Q: A tyrosine on one of the target's helices lies amid the binding site, with acidic and basic side chains nearby. The target is a helix-turn-helix protein from Selenomonas ruminantium: MKVKKELTGQIDTSDNLTLGKRLKVLREERKLTQQDVADYCQIPVSSYANWEQDRSAPSIERIITLSKCMNVTTDVLLGVRQEDVEERLQSRLARLKPHQKQNILNLIDDILGD

The binder is a nanobody, numbered sequentially rather than by an antibody scheme, and it starts as: QVQLQESGGGLVQAGGSLRLSCAASGSIYSIFAMGWYRQAPGKEREFVATIFNVGYTKYADSVKGRFTISRDNAKNTVYLQMNSLKPEDTAVYYCAVRAGISPGSPRLHEYWGQGTQVTVSS

In silico complex, binder last:
Amino acid sequence: MKVKKELTGQIDTSDNLTLGKRLKVLREERKLTQQDVADYCQIPVSSYANWEQDRSAPSIERIITLSKCMNVTTDVLLGVRQEDVEERLQSRLARLKPHQKQNILNLIDDILGD
Amino acid sequence: QVQLQESGGGLVQAGGSLRLSCAASGSIYSIFAMGWYRQAPGKEREFVATIFNVGYTKYADSVKGRFTISRDNAKNTVYLQMNSLKPEDTAVYYCAVRAGISPGSPRLHEYWGQGTQVTVSS
Repeated sequence: MKVKKELTGQIDTSDNLTLGKRLKVLREERKLTQQDVADYCQIPVSSYANWEQDRSAPSIERIITLSKCMNVTTDVLLGVRQEDVEERLQSRLARLKPHQKQNILNLIDDILGD
Repeated sequence: QVQLQESGGGLVQAGGSLRLSCAASGSIYSIFAMGWYRQAPGKEREFVATIFNVGYTKYADSVKGRFTISRDNAKNTVYLQMNSLKPEDTAVYYCAVRAGISPGSPRLHEYWGQGTQVTVSS
């Protein structure tokens, strides 16, 4: 190979999964069946099952639909970026009023044993 | 905690119409799907219709063309318009909602209403 292919240089993430295996992980985390996802995408369940088994790949339009189904961004779905709970927490904290932030800090202190 | 309030059931003559409603309230972060199931006496609960958050719908074959599912996102309410009712549509109709209750968790939870009786006289 003349040039080593890398994921984006900005994100050092890899779950070492194929798209199909990642779809399965995301689906099971959400307690969805293959039929549930197939219904959401308006496709036969056999077509979705083939995606999970890496026998075929979804089109770009189906990738967009799958990202909505799993409630993740397309870069998380494709494995370029890991789902980041800490980023979501920081975004939510920024929207709280000062007394609400203090209540959250008190809860964190209790959990950590401060 | 999520609560479902069903309404709109009753007695109707064959060929008639009813509209069921189900309002979801409580600790809801996001709604994935809302739908209806039904159970006749002595039979298993069966799927009727579902509407997904992106607006796509699915219907059981037995109700296609007669029933229409819709929702009002502002009220977290799903509707089932039932037309051309037949005696075999007689059942208790249950609302079901699949929803996330926390922004920090991907897990979806399933909630059920108490049911509303629909009786179609021949």

How do they meet?

A: That tyrosine, the target's Tyr40, touches the binder's Phe32 in CDR1 and Phe52, Asn53 and Val54 in CDR2. CDR3 lies along the target's Arg30, Lys31 and Leu32 and reaches Asp36. All structures and binding effects here are computed predictions, with no laboratory measurement behind them.

Q: What happens with the binder mutations phenylalanine 52 to isoleucine and arginine 107 to asparagine?

A: The variant ranks worse than the start, which remains the working design. The pose shifts, and Ile52 keeps the target's Tyr40 but loses Asp39. Arg107 lay against the target's Lys31, despite their like charges, whereas Asn107 only grazes Glu29. Either mutation could be responsible.

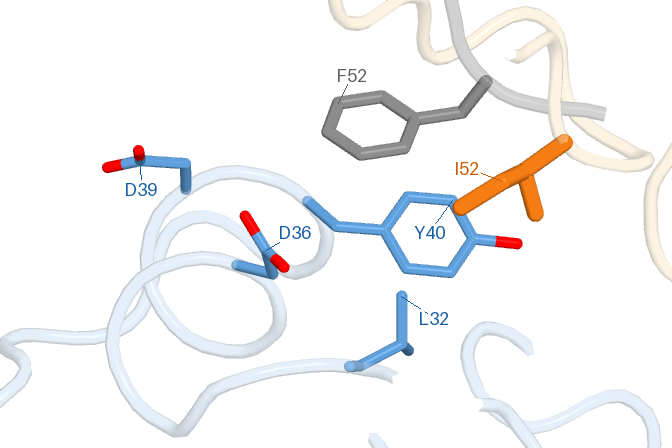
Phenylalanine 52 to isoleucine, with the old side chain gray, the new one orange, and the target's Leu32, Asp36, Asp39 and Tyr40 blue. Dashes in these pictures mark polar contacts in a single prediction; only those that persist from model to model count as bonds in the text.

Q: And phenylalanine 32 to tryptophan?

A: This is predicted to be beneficial, and it joins the working design. Tryptophan keeps phenylalanine's packing against the target's Leu32, Tyr40 and Cys69, extends to Asp36, and hydrogen-bonds to the Cys69 backbone. The larger ring probably fills this patch better, and it carries an NH donor that phenylalanine lacks.

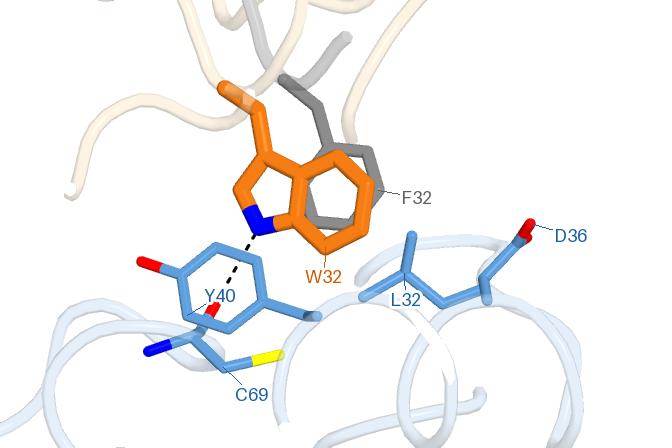
Phenylalanine 32 to tryptophan, with the target's Leu32, Asp36, Tyr40 and Cys69.

Q: What about arginine 98 to proline, in CDR3?

A: It ranks far worse. Arg98 forms a salt bridge with the target's Asp36 and a hydrogen bond to the Lys31 backbone. With proline, no reliable binding arrangement emerges. Proline can supply neither interaction and may also distort the loop.

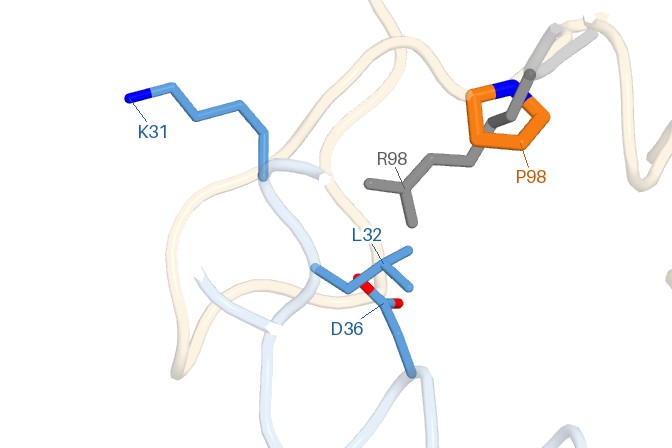
Arginine 98 to proline, overlaid on the earlier pose, with the target's Lys31, Leu32 and Asp36.

Q: Arginine 98 to asparagine, with isoleucine 101 to glutamate?

A: The pair is predicted to be strongly deleterious. The binder sits differently, and the short, neutral Asn98 merely brushes the target's Lys31, with no salt bridge. Position 101 has no consistent target contact before or after, so losing arginine is the likelier cause.

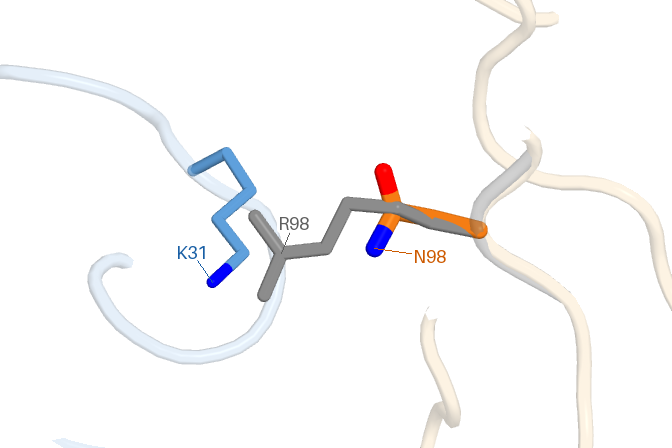
Arginine 98 to asparagine, overlaid in the new pose, with the target's Lys31.

Q: How about phenylalanine 52 to arginine plus arginine 98 to lysine?

A: That variant ranks far worse, and its placement is too uncertain to read contacts from. Lysine keeps the charge but lacks arginine's broad hydrogen-bonding head, while position 52 gives up the ring that lay against the target's Asp39 and Tyr40. The two effects cannot be separated.

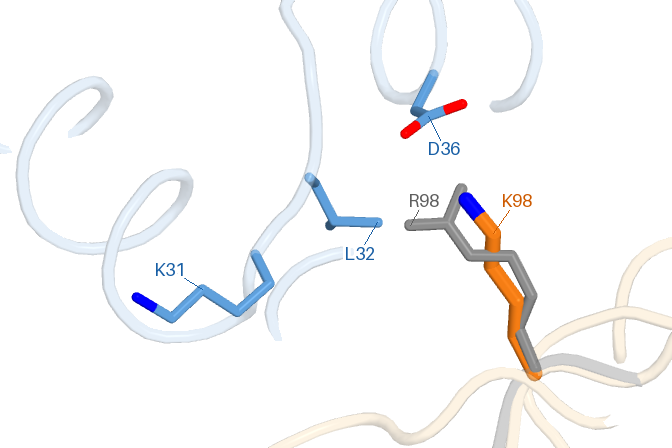
Arginine 98 to lysine, overlaid on the earlier pose, with the target's Lys31, Leu32 and Asp36.

Q: Arginine 98 to aspartate, with proline 106 to methionine?

A: Together they rank far worse. In an altered pose, Asp98 has no lasting target contact. Pro106 rested on the target's Arg30; Met106 makes a backbone hydrogen bond to it and packs against Arg22, Val25 and Leu26. These new contacts evidently do not make up for what is lost.

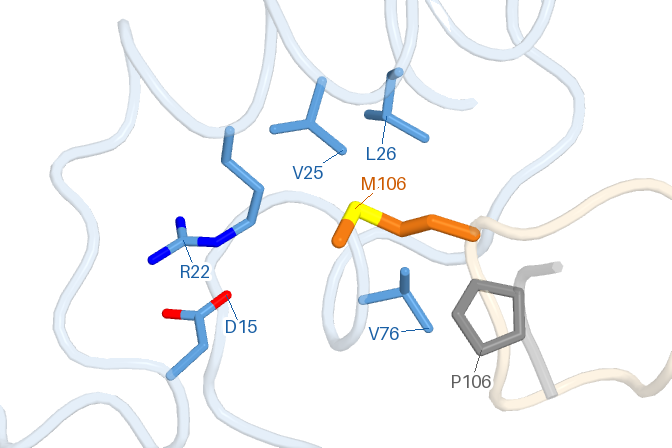
Proline 106 to methionine, overlaid in the new pose, with the target's Asp15, Arg22, Val25, Leu26 and Val76.

Q: What do tyrosine 56 to threonine and glycine 104 to glutamate do?

A: The variant ranks better, so both enter the working design. Thr56, in CDR2, packs against the target's Gln42 as tyrosine did. In CDR3, Gly104 made a backbone hydrogen bond to the target's Arg92, while Glu104 only skims Arg92 and Arg95. An acid may suit those basic neighbours, but the contacts do not clearly explain the gain or assign it to either mutation.

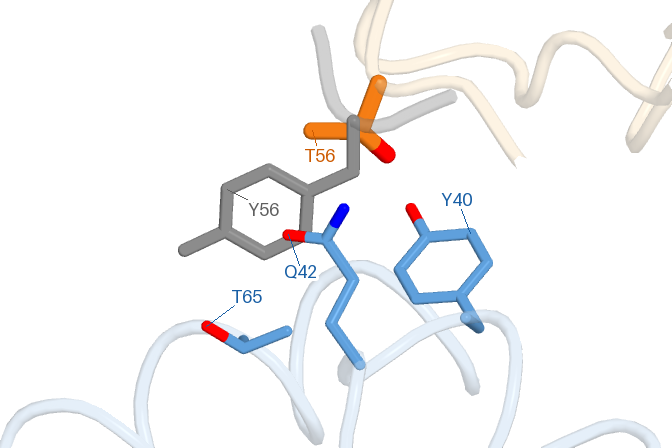
Tyrosine 56 to threonine, with the target's Tyr40, Gln42 and Thr65.

Q: Asparagine 53 to leucine, with arginine 98 to glutamine?

A: This is predicted to be highly deleterious, and no dependable pose is found. Asn53 both packs against the target's Tyr40 and hydrogen-bonds to it, a bond leucine's side chain cannot make. Glutamine has no charge to pair with Asp36. Both losses may matter.

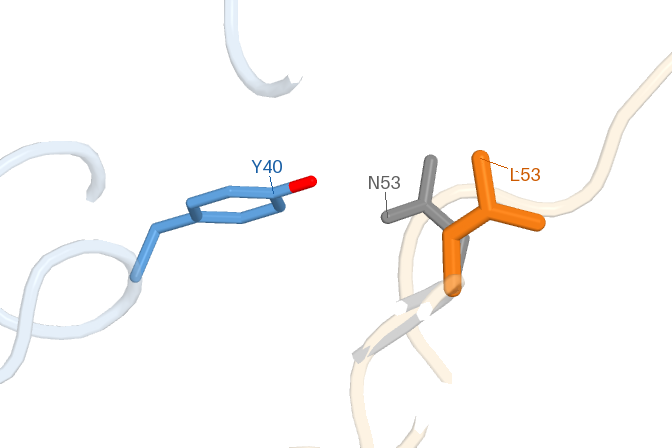
Asparagine 53 to leucine, overlaid on the earlier pose, with the target's Tyr40.

Q: And tryptophan 32 to phenylalanine, with proline 106 to valine?

A: It ranks worse than the working design. Val106 touches the target's Glu29 and Arg30, as Pro106 now does. Phe32 gives up the Asp36 contact and the hydrogen bond to the Cys69 backbone. Given the earlier single mutation at 32, that probably explains at least part of the drop.

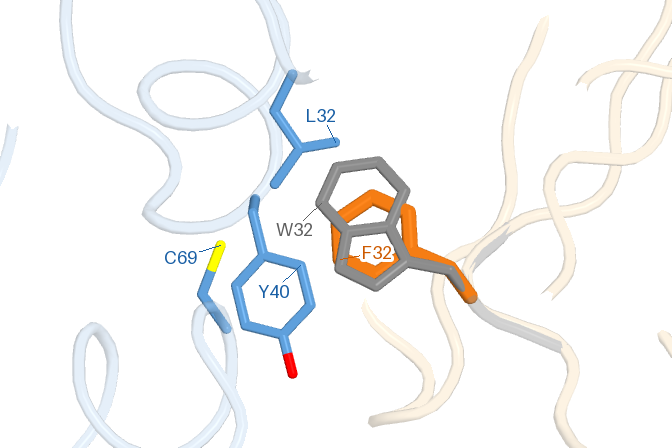
Tryptophan 32 to phenylalanine, overlaid in the new pose, with the target's Leu32, Tyr40 and Cys69.

Q: Proline 106 to tyrosine, alone?

A: The prediction is deleterious. Tyrosine stays against the target's Arg30 but loses Glu29. Proline's compact ring may fit better here, or its rigidity may help shape CDR3.

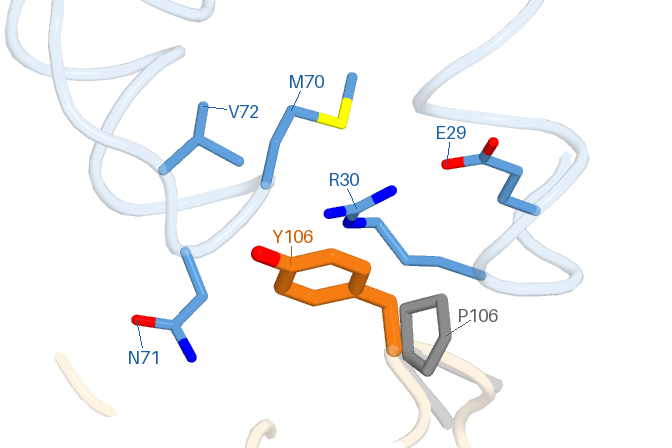
Proline 106 to tyrosine, with the target's Glu29, Arg30, Met70, Asn71 and Val72.

Q: What about threonine 56 to serine?

A: It is predicted to be neutral, and threonine stays. Serine keeps the packing against the target's Gln42 and adds a hydrogen bond to the Tyr40 backbone. An extra bond need not help, since polar groups must shed water to form it.

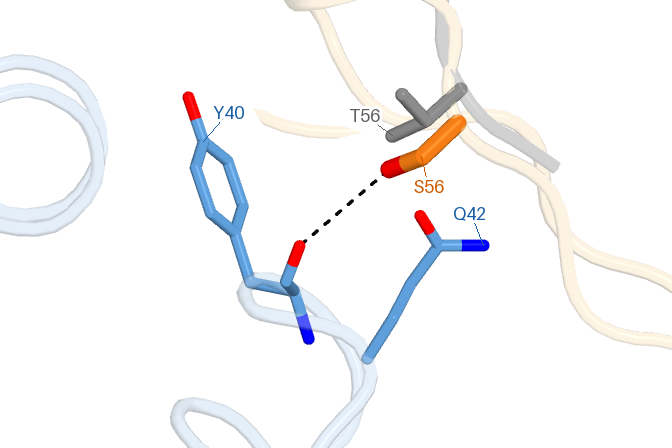
Threonine 56 to serine, with the target's Tyr40 and Gln42.

Q: Arginine 98 to asparagine, with proline 106 to aspartate?

A: The combination ranks far worse and cannot be placed with confidence. It removes the arginine that holds the target's Lys31 backbone and Asp36, along with the proline lying on Glu29 and Arg30. The other variants lacking Arg98 suggest that its loss dominates.

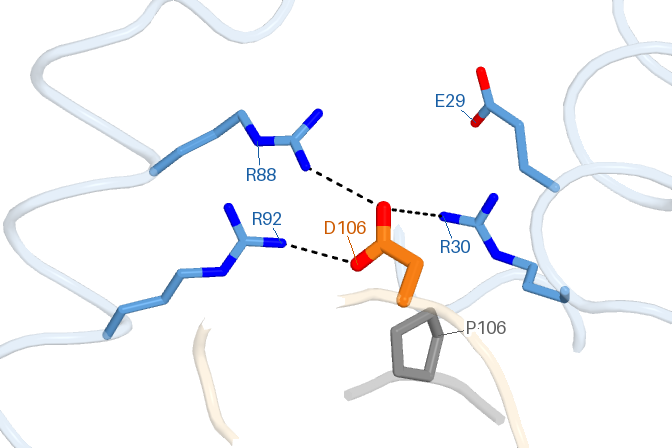
Proline 106 to aspartate, with the target's Glu29, Arg30, Arg88 and Arg92.

Q: How does valine 54 to alanine fare?

A: The ranking is about the same, so valine is kept. Alanine still touches the target's Tyr40 but no longer reaches Lys68, which suggests that contact contributes little.

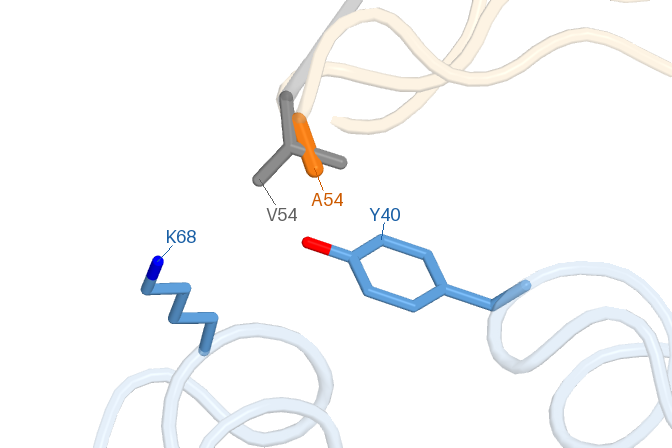
Valine 54 to alanine, with the target's Tyr40 and Lys68.

Q: And arginine 98 to aspartate by itself?

A: It ranks far worse, with no trustworthy pose. Aspartate cannot donate arginine's hydrogen bond to the target's Lys31 backbone, and in the original arrangement it would probably repel Asp36. Changing this one residue is enough to undo the modelled interface.

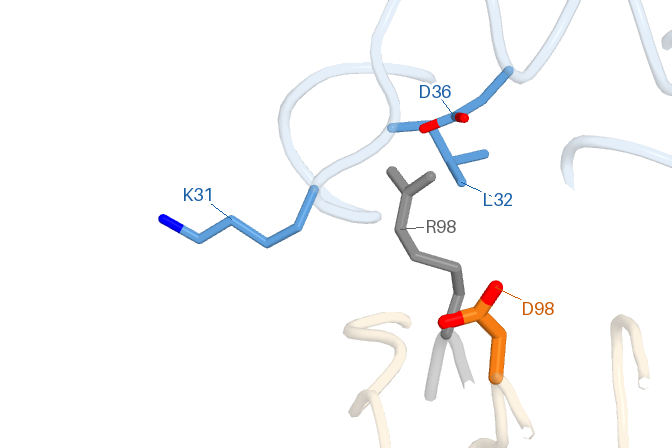
Arginine 98 to aspartate, with the target's Lys31, Leu32 and Asp36.

Q: Valine 54 to glutamine, with proline 106 to aspartate?

A: This pair is predicted to be deleterious. Gln54 keeps the target's Tyr40 and loses Lys68, as alanine did without harm. Asp106 stays against the target's Arg30 and gains salt bridges to Arg30, Arg88 and Arg92, but sits near the like-charged Glu29. Repulsion or the loss of proline may outweigh those bridges, though glutamine could share the blame.

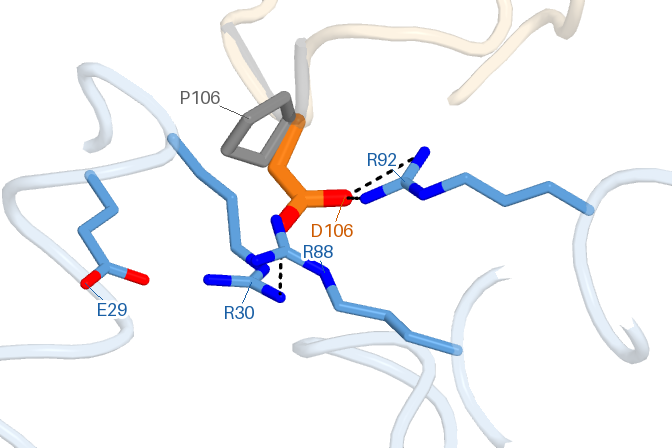
Proline 106 to aspartate, overlaid in the new pose, with the target's Glu29, Arg30, Arg88 and Arg92.

Q: What about arginine 107 to tyrosine?

A: The predicted effect is neutral, and arginine stays. Both side chains pack against the target's Lys31, so a positive charge seems unnecessary here.

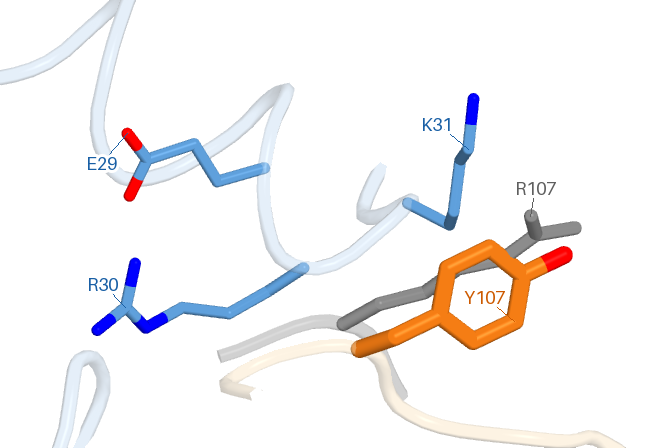
Arginine 107 to tyrosine, with the target's Glu29, Arg30 and Lys31.

Q: Which design comes out best overall?

A: The one carrying Trp32, Thr56 and Glu104. It ranks far better than the start, and its predicted interface is moderately confident. Its sequence is: QVQLQESGGGLVQAGGSLRLSCAASGSIYSIWAMGWYRQAPGKEREFVATIFNVGTTKYADSVKGRFTISRDNAKNTVYLQMNSLKPEDTAVYYCAVRAGISPESPRLHEYWGQGTQVTVSS

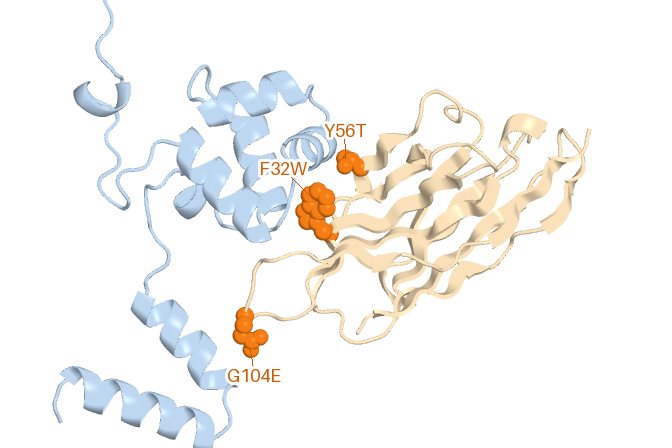
The whole final complex, with the target pale blue, the binder pale orange, and side chains that differ from the start as orange spheres.

Q: So what does this target want from a binder?

A: The predictions favor arginine at binder position 98, linking the target's Asp36 and Lys31 backbone, and tryptophan at 32, covering the target's Leu32 and Tyr40 while bonding to the Cys69 backbone. They also favor proline at 106, against the target's Glu29 and Arg30, and Thr56 with Glu104, a gain seen only as a pair.

The binder's Phe52 and Asn53 supply an aromatic ring and a hydrogen bond at the target's Tyr40, though neither is changed alone. Its Lys58 salt bridge to Asp39 and Leu108 backbone bond to Arg30 persist but are untested. There is room for alanine at 54, serine at 56 or tyrosine at 107.

The predictions argue against replacing Arg98, shrinking Trp32 to phenylalanine, or trading Pro106 for a bulky ring or, less certainly, an acid. New hydrogen bonds and salt bridges do not by themselves make a design rank better.